Engineer: The target is a GYD domain superfamily protein from unclassified Chloroflexota.

Target sequence: MAIYILLGTLTDEGAENLRVNPDWIGELNRDLEVMGVKMLSQYAVLGPYDIVSLIEAPDNKSVIRVSTELTLRGSLKITTLPAMPIEEYLATLR

Starting antibody Fv, numbered sequentially along each chain: VH: QVQLQQPGTDLVKPGASVKLSCKASGYSITNNYIHWVKQRPGQGLEWIGNIKAYKGELNQNEKFKNKATLTVDKSSSTAYMHLSSLTSEDSAVYYCAIERLAILYWGQGTTLTVSS VL: DIVMTQSQKFMSTSVGDRVSVTCKASQNIGYRLAWYQQKPGQSPKALIYSADLRLSGVPDRFTGSGSGTDFTLTISDVQSEDLTEYFCEQYLSLPYTFGGGTKLEIK

Co-folded model of the target and the binder:
């Protein structure tokens, strides 16, 4: 299992879906869990992105394929950052 | 969990039309494709088409373009398939399925019997 | 249309065995293949998507493999509830198409 940060931008379709169905994000998160992605935390944000999600997933292959399906749905555009806890990074310097 | 409710059976006469329903609960249908699939007894599965309520996106298998018409009613969260000019070849189980991130979640199917 | 072929319509096996169900696409579909299980009188249930990614809640004895045109669903340590029918599906291009199905039967 590895840590990833998903930087999401709502498309016009995604924004409309939120307007008519505020529970849409929760539905999406449940779908991601069925596909093997664990949602660790999630934030609505200001700036060049709309939703930031911290996730845990088995490997890059699973994240790429899940991100592909999110993009094909047409509601979100996703930029994915592989990540590690800062303490783990610092440990590599010692 | 997603639940797609379909009537269990429908009996119709040749030459008639029928409108099969597929009611979603637990998930929004606005931003998800609803698929329709035909299965004749002892035979494989045949994709009829799909529809997404957002901007009325519709894709149909060319083989069914003159047989099946797909619609969706967002207010009732119900998808419909209208089958016209029924013959015995249309006797089958018809499934609806909701697509969630490339995965199909199937209703229980409607067994349509076309018989005089 | 992309033709999906499951050449073995029936396969005999025993509880505890390892069995492999094959699926061949008429053209390269990459990884855009799913496996479904259908028990008698029930609707299909998804097991595998993207050729080899097992859905949450699906037993780990189910394994998908392959890409391009040749795909395999392997069931290790077959259980009695696994003796049912399996379909592959391509979802690369419209119309989406299914394999003809493979029914696992008791030996």
């Amino acid at each position: 299992m590895a840590i990833y940060i998903l930087l999401g931008t709502l498309t016009d379709e995604g924004a409309e879906n939120l307007r008519v169905n505020p529970d849409w994000i929760g539905e999406l998160n449940r779908d991601l869990e069925v596909m093997g992605v664990k949602m660790l935390s999630q934030y609505a944000v200001l700036g060049p992105y709309d939703i930031v999600s911290l996730i845990e997933a088995p490997d890059n292959k699973s994240v790429i394929r899940v991100s592909t399906e999110l993009t094909l749905r047409g509601s979100l555009k996703i930029t994915t950052l592989p990540a590690m806890p800062i303490e783990e990074y610092l440990a590599t310097l010692r | 969990q997603v639940q797609l409710q379909q009537p269990g059976t429908d009996l119709v006469k040749p030459g008639a039309s029928v409108k099969l329903s597929c009611k979603a609960s637990g998930y929004s249908i606005t931003n998800n494709y609803i698929h329709w699939v035909k299965q004749r007894p002892g035979q494989g599965l045949e994709w009829i088409g799909n529809i997404k309520a957002y901007k009325g996106e519709l894709n149909q298998n060319e083989k069914f373009k003159n047989k099946a018409t797909l619609t969706v009613d967002k207010s009732s969260s119900t998808a419909y398939m209208h089958l016209s000019s029924l013959t015995s070849e249309d006797s089958a189980v018809y499934y609806c399925a909701i697509e969630r991130l490339a995965i199909l979640y199937w209703g229980q199917g409607t067994t349509l019997t076309v018989s005089s | 249309d992309i033709v999906m072929t499951q050449s073995q319509k029936f396969m005999s096996t025993s509880v505890g065995d390892r069995v492999s169900v094959t699926c061949k696409a008429s053209q390269n579909i990459g990884y855009r293949l799913a496996w479904y299980q259908q028990k008698p009188g029930q609707s299909p249930k998804a097991l595998i998507y993207s050729a080899d990614l097992r859905l949450s809640g699906v037993p780990d004895r189910f394994t998908g493999s392959g890409s391009g045109t040749d795909f395999t669903l392997t069931i290790s340590d077959v259980q009695s509830e696994d003796l049912t029918e399996y379909f592959c599906e391509q979802y690369l291009s419209l119309p989406y198409t299914f394999g003809g199905g493979t029914k696992l039967e008791i030996k």

All structures and binding effects here are computed predictions, not experimental measurements.

What does VH T30A/VL Y31A/VL L55M do?

Analyst: It ranks worse than the starting design. VL Tyr31 in CDR-L1 lies against target Arg65, which alanine hardly reaches, and VL Ser50 loses a hydrogen bond to the same arginine. The other two positions only graze target Val20 and Val34, before and after. Less support around Arg65 is a plausible cause, though the edits are not separated.

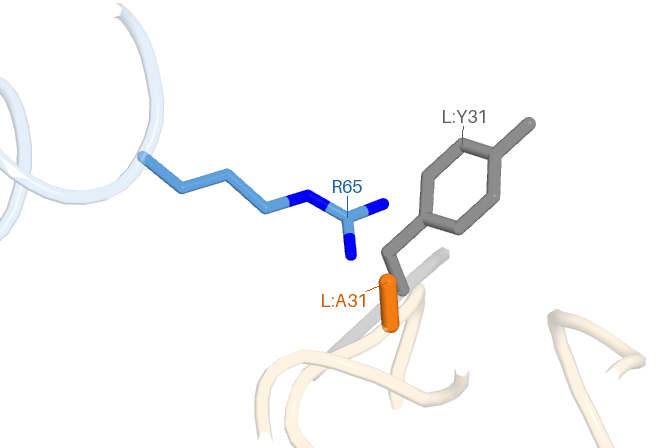
VL Y31A beside target Arg65, with the old side chain in gray, the new one in orange and target residues in blue. In every panel, a dashed line is a polar contact in that particular model; the text goes by what most predictions agree on, which may be fewer bonds.

Engineer: What about VL R32K on the starting design?

Analyst: This mutant underperforms in silico. VL Arg32 in CDR-L1 forms a salt bridge with target Glu69, and lysine forms one too, so the contacts do not explain the drop. Arginine's broad, flat guanidinium group may simply meet the carboxylate better.

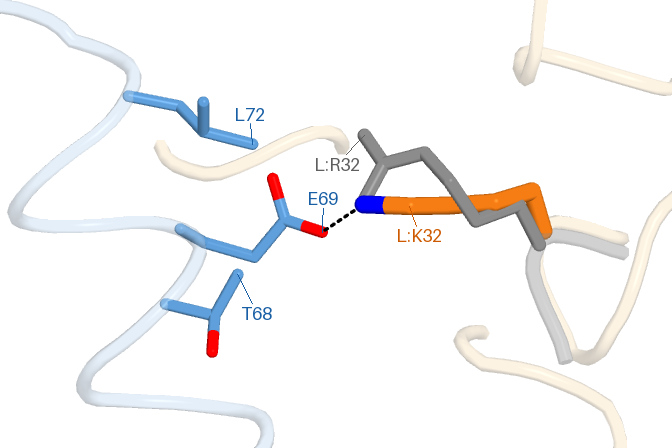
VL R32K with target Thr68, Glu69 and Leu72.

Engineer: How does VH T30I/VH N31L/VL G30E fare?

Analyst: It is a predicted gain and becomes the running best. In CDR-H1, VH Ile30 rests on target Val20, which threonine only brushed. VH Leu31 keeps asparagine's contact with target Asn17 and extends to Val20 and Trp24. VL position 30 makes no consistent contact either way, and the salt bridge from VH Lys52 to target Glu13 disappears. Covering a hydrophobic patch with nonpolar side chains probably helps, but no single edit can take the credit.

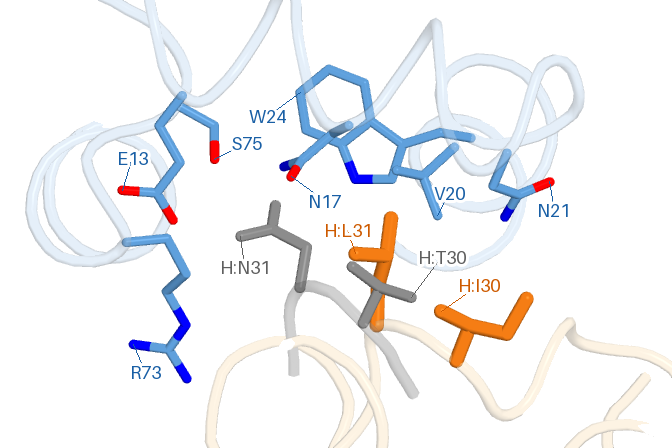
VH N31L and VH T30I with target residues including Asn17, Val20 and Trp24.

Engineer: And VH Y54K on that running best?

Analyst: The edit is expected to reduce affinity. VH Tyr54 in CDR-H2 hydrogen-bonds to target Glu16 and lies across Glu16 and Val20. Lysine trades all this for a hydrogen bond to target Asn17, with no salt bridge to the nearby glutamates. The site seems to value the ring's surface over a positive charge.

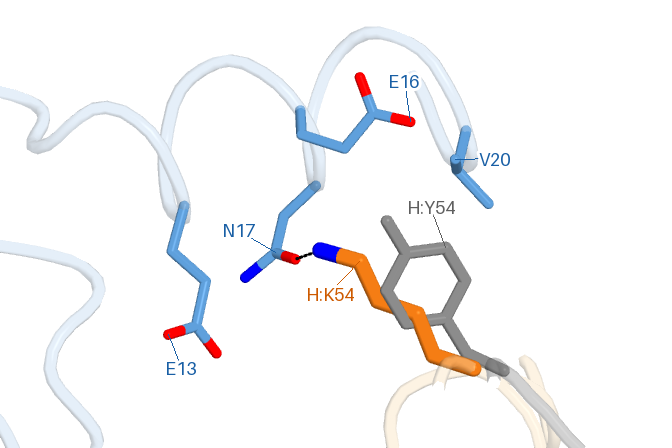
VH Y54K with target Glu13, Glu16, Asn17 and Val20.

Engineer: What happens with VH Y27N?

Analyst: By the model, it is less likely to bind than the running best. VH Tyr27 in CDR-H1 leans on target Glu27 and Asp31 and hydrogen-bonds to the latter. Asparagine contacts target Val20 instead, while the backbone hydrogen bonds from VH Gly26 and Ser28 to target Arg30 and Glu27 vanish. VH Ile30 also leaves Val20. The tyrosine appears to hold the loop in register along the helix.

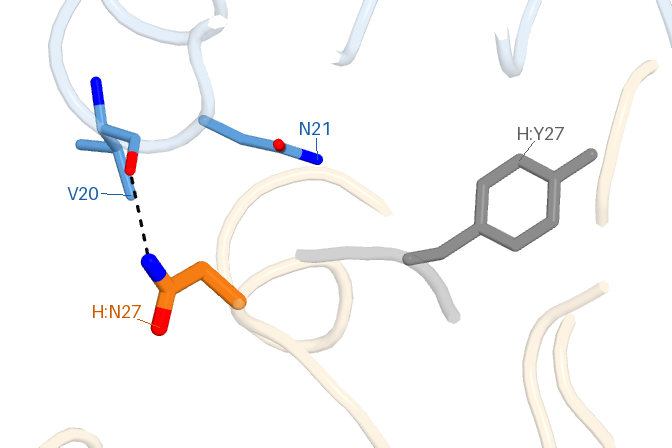
VH Y27N with target Val20 and Asn21, the old binder overlaid on the new pose.

Engineer: How about VH L101Y/VL D52N/VL L55M?

Analyst: That is a large predicted loss. In the running best, VH Leu101 in CDR-H3 nestles among target Leu28, Asp31, Met35, Leu70 and Arg73. In CDR-L2, VL Asp52 pairs with target Lys61 and Arg65, and VL Leu55 touches Val34. The mutant cannot be placed reliably, so its contacts are unknown. Tyrosine may crowd the leucine's site and asparagine removes a complementary charge, but the blame cannot be divided.

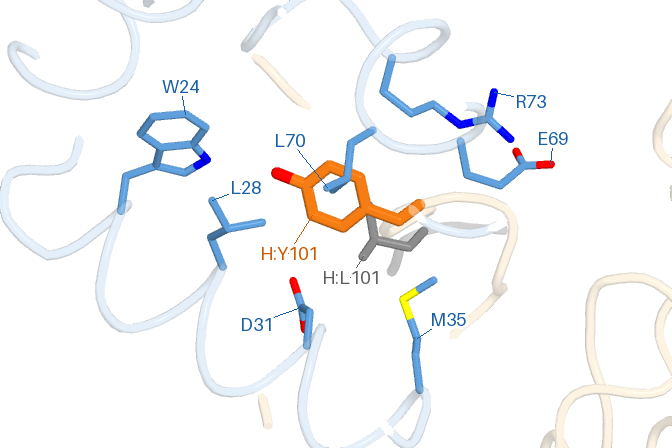
VH L101Y with target residues including Leu28, Asp31, Met35, Leu70 and Arg73.

Engineer: What comes of VH I30T/VH I103V/VL S50R?

Analyst: It ranks far below the running best. VH Thr30 still meets target Val20, but shortening VH Ile103 in CDR-H3 loses target Met35. VL Ser50 in CDR-L2 hydrogen-bonds to target Arg65, whereas arginine forms a salt bridge with Glu69 instead. VL Tyr31 comes off Arg65 too. A long cation beside that target arginine may unsettle the interface, although the other edits could contribute.

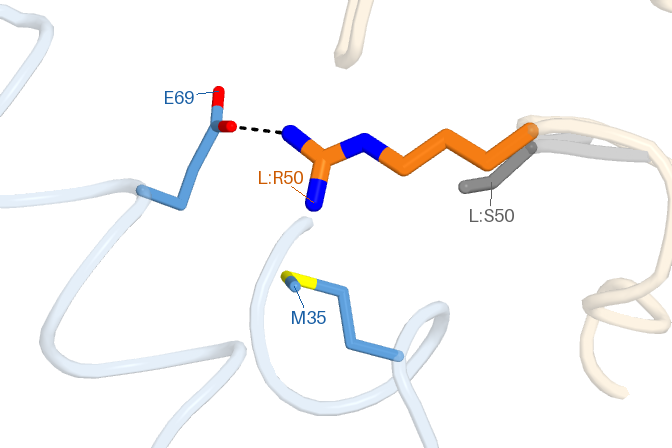
VL S50R with target Met35 and Glu69, the old binder superimposed on the new pose.

Engineer: What is the effect of VL R32V?

Analyst: Predicted affinity falls sharply. Valine is short and uncharged, so the salt bridge to target Glu69 goes with nothing in its place. Across the interface, VH Gly26 and Ser28 lose their backbone hydrogen bonds to the target. This suggests that VL Arg32 helps set the position of the whole Fv.

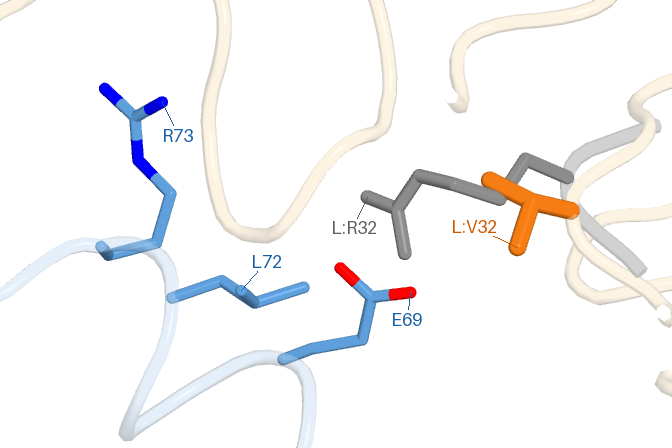
VL R32V with target Glu69, Leu72 and Arg73.

Engineer: And VL R32L/VL Y49H/VL S50A?

Analyst: The mutant underperforms the running best in silico. VL Leu32 finds no lasting partner in place of target Glu69. VL Tyr49, a framework residue, covers target Met35 and hydrogen-bonds to its backbone, while the shorter histidine only skims Met35 and Glu69. VL Ala50 keeps the backbone hydrogen bond to target Arg65 but has no hydroxyl to offer. Each edit removes a polar interaction, so any could matter.

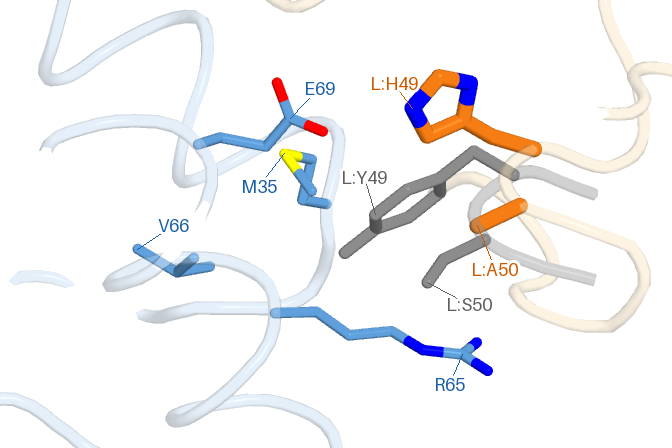
VL Y49H and VL S50A with target Met35, Arg65, Val66 and Glu69.

Engineer: What does VH R100L do?

Analyst: It is expected to enhance affinity and is carried forward as the running best. VH Arg100 in CDR-H3 has a salt bridge with target Asp31. Leucine gives that up but still sits against Asp31, and its backbone hydrogen-bonds to target Arg73. In CDR-H1, VH Tyr27 and Asn32 gain hydrogen bonds to target Glu27. Arginine here lies close to Arg73 in the starting design, so repulsion and the cost of burying a charge may outweigh its salt bridge.

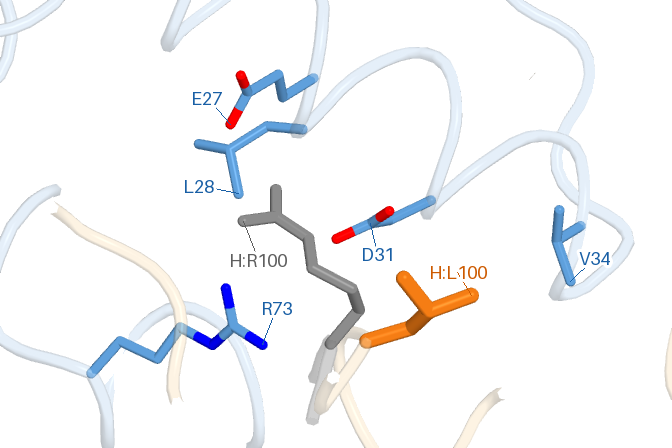
VH R100L with target Glu27, Leu28, Asp31, Val34 and Arg73.

Engineer: From there, how does VH I30T/VH L100R/VL R32Y compare?

Analyst: It is much less likely to bind, by the model. VH Thr30 stays on target Val20. VH Arg100 regains its salt bridge with target Asp31, but the hydrogen bonds that came with leucine are gone. VL Tyr32 only grazes target Glu69 and Leu72. Reversing a favorable edit while losing the Glu69 salt bridge probably compounds the cost.

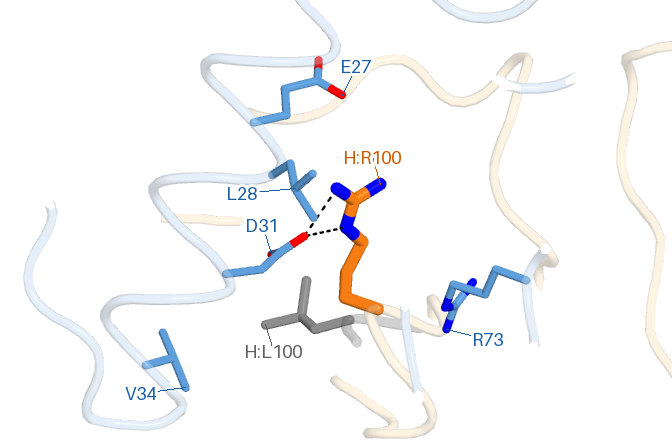
VH L100R with target Glu27, Leu28, Asp31, Val34 and Arg73.

Engineer: What about VH I30V?

Analyst: It ranks about level with the running best, which keeps isoleucine. Valine is one carbon shorter and makes only a glancing contact with target Val20. Close packing from this position therefore seems dispensable, at least with VH Leu31 and Tyr54 nearby.

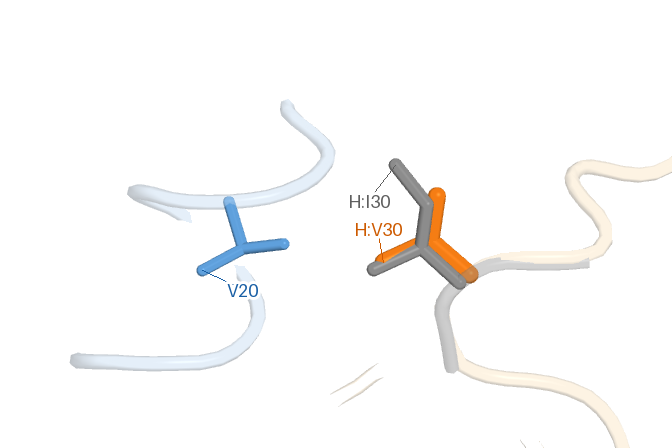
VH I30V with target Val20.

Engineer: And VL R32Y alone?

Analyst: The result is a predicted loss, milder than when it comes with the two VH reversions. Tyrosine again brushes target Glu69 and Leu72 without a salt bridge, and VH Leu101 loses its contact with Glu69. Since lysine and valine also fall short, this site seems to want both arginine's charge and its shape.

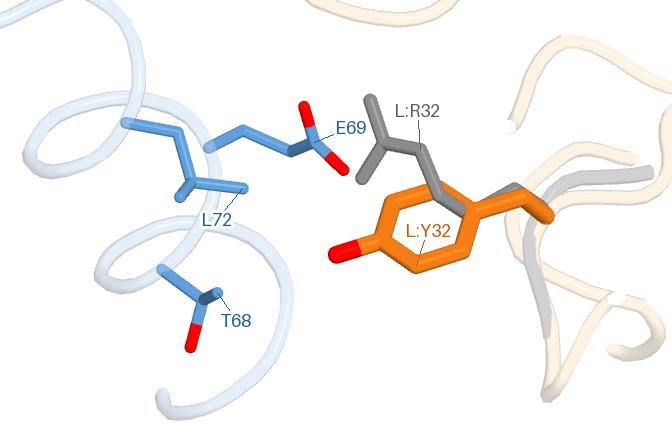
VL R32Y with target Thr68, Glu69 and Leu72.

Engineer: How does VL S50V turn out?

Analyst: It underperforms by a wide margin in silico. Valine still touches target Arg65 but loses serine's hydrogen bonds to it. VH Leu101 and Ala102 come away from target Glu69, and VL Tyr49 loses its hydrogen bond to the backbone of target Met35. A branched side chain may be too bulky here, pushing its neighbors off the target.

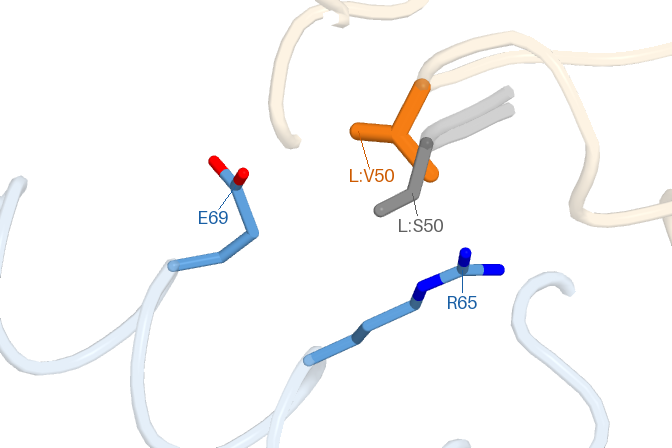
VL S50V with target Arg65 and Glu69.

Engineer: What follows from VL L55S?

Analyst: The model makes it less likely to bind. VL Leu55 in CDR-L2 lies over target Val34 and Met35 at the end of a helix, while serine scarcely reaches Val34. A small polar residue presumably leaves that nonpolar surface poorly covered.

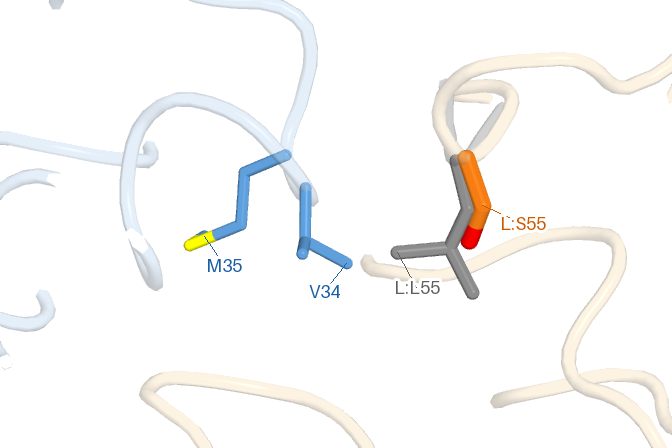
VL L55S with target Val34 and Met35.

Engineer: What about VH A102V?

Analyst: It outperforms the running best in silico and takes its place. VH Ala102 in CDR-H3 touches target Glu69, and valine keeps that contact while also reaching Met35. The extra methyl groups probably fill space beside the methionine. That seems to outweigh losing the backbone hydrogen bond from VH Leu100 to target Arg73 and the side-chain one from VL Ser50 to Arg65.

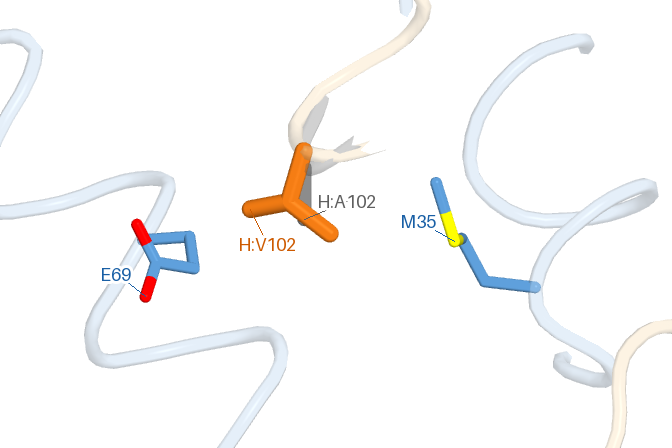
VH A102V with target Met35 and Glu69.

Engineer: And VL S50D on top of that?

Analyst: It ranks worse than the running best. Aspartate keeps serine's backbone hydrogen bond and packing with target Arg65 and adds a salt bridge to it. However, it also puts a negative charge near target Glu69, and that repulsion may cancel the benefit. With valine also unfavorable, a small neutral residue looks the best fit between these opposite charges.

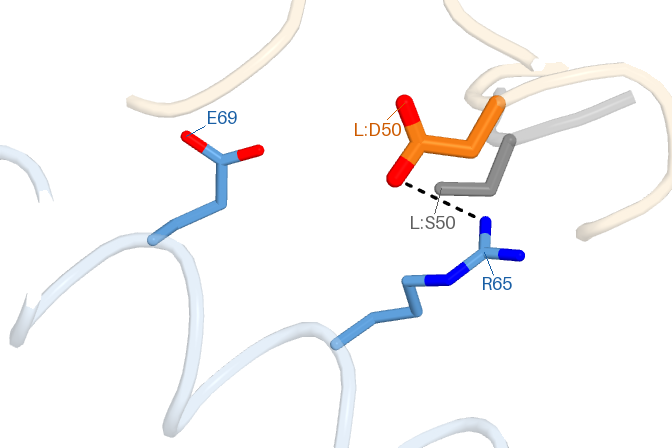
VL S50D with target Arg65 and Glu69.

Engineer: Which design comes out best overall?

Analyst: The one carrying VH T30I/VH N31L/VH R100L/VH A102V/VL G30E. It ranks far better than the start, and its interface is predicted with confidence.

Its sequence is: VH: QVQLQQPGTDLVKPGASVKLSCKASGYSIILNYIHWVKQRPGQGLEWIGNIKAYKGELNQNEKFKNKATLTVDKSSSTAYMHLSSLTSEDSAVYYCAIELLVILYWGQGTTLTVSS VL: DIVMTQSQKFMSTSVGDRVSVTCKASQNIEYRLAWYQQKPGQSPKALIYSADLRLSGVPDRFTGSGSGTDFTLTISDVQSEDLTEYFCEQYLSLPYTFGGGTKLEIK

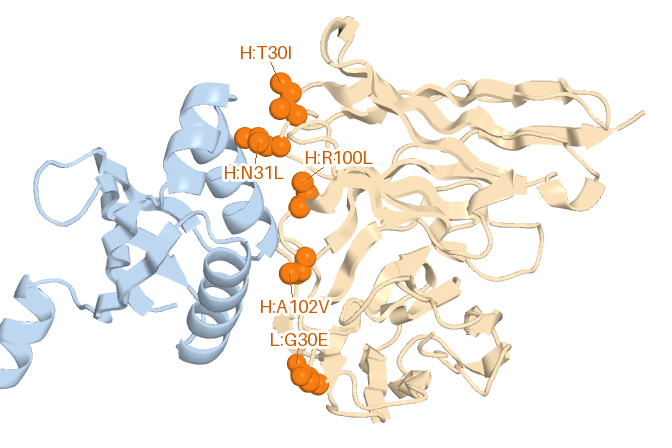
The whole final complex, with the target in pale blue, the binder in pale orange and side chains that differ from the start as orange spheres.

Engineer: So what does this target want from a binder?

Analyst: The predictions favor nonpolar cover on its helical face, held in place by well-positioned polar contacts. Around target Val20 and Trp24, that means VH Leu31, isoleucine or valine at VH position 30, and the ring of VH Tyr54. VH Tyr27 appears to anchor CDR-H1 at target Glu27 and Asp31.

In the center, aliphatic VH Leu100, Leu101 and Val102 cover the surface formed by target Asp31, Val34, Met35, Glu69 and Arg73, backed by VL Tyr49 and Leu55. On the charged side, the predictions favor VL Arg32 against target Glu69 and a small serine at VL position 50 beside target Arg65. VL Tyr31 on Arg65 and VL Asp52 on target Lys61 are worth keeping, though, like VH Leu101 and VL Tyr49, they change only alongside other edits.

The things to avoid are replacing VL Arg32 or the two VH tyrosines, putting a small polar residue at VL position 55, and adding bulk or charge at VL position 50. A salt bridge alone is no reason to choose a residue: both VH Arg100 and VL Asp50 form one, yet each ranks below a neutral alternative.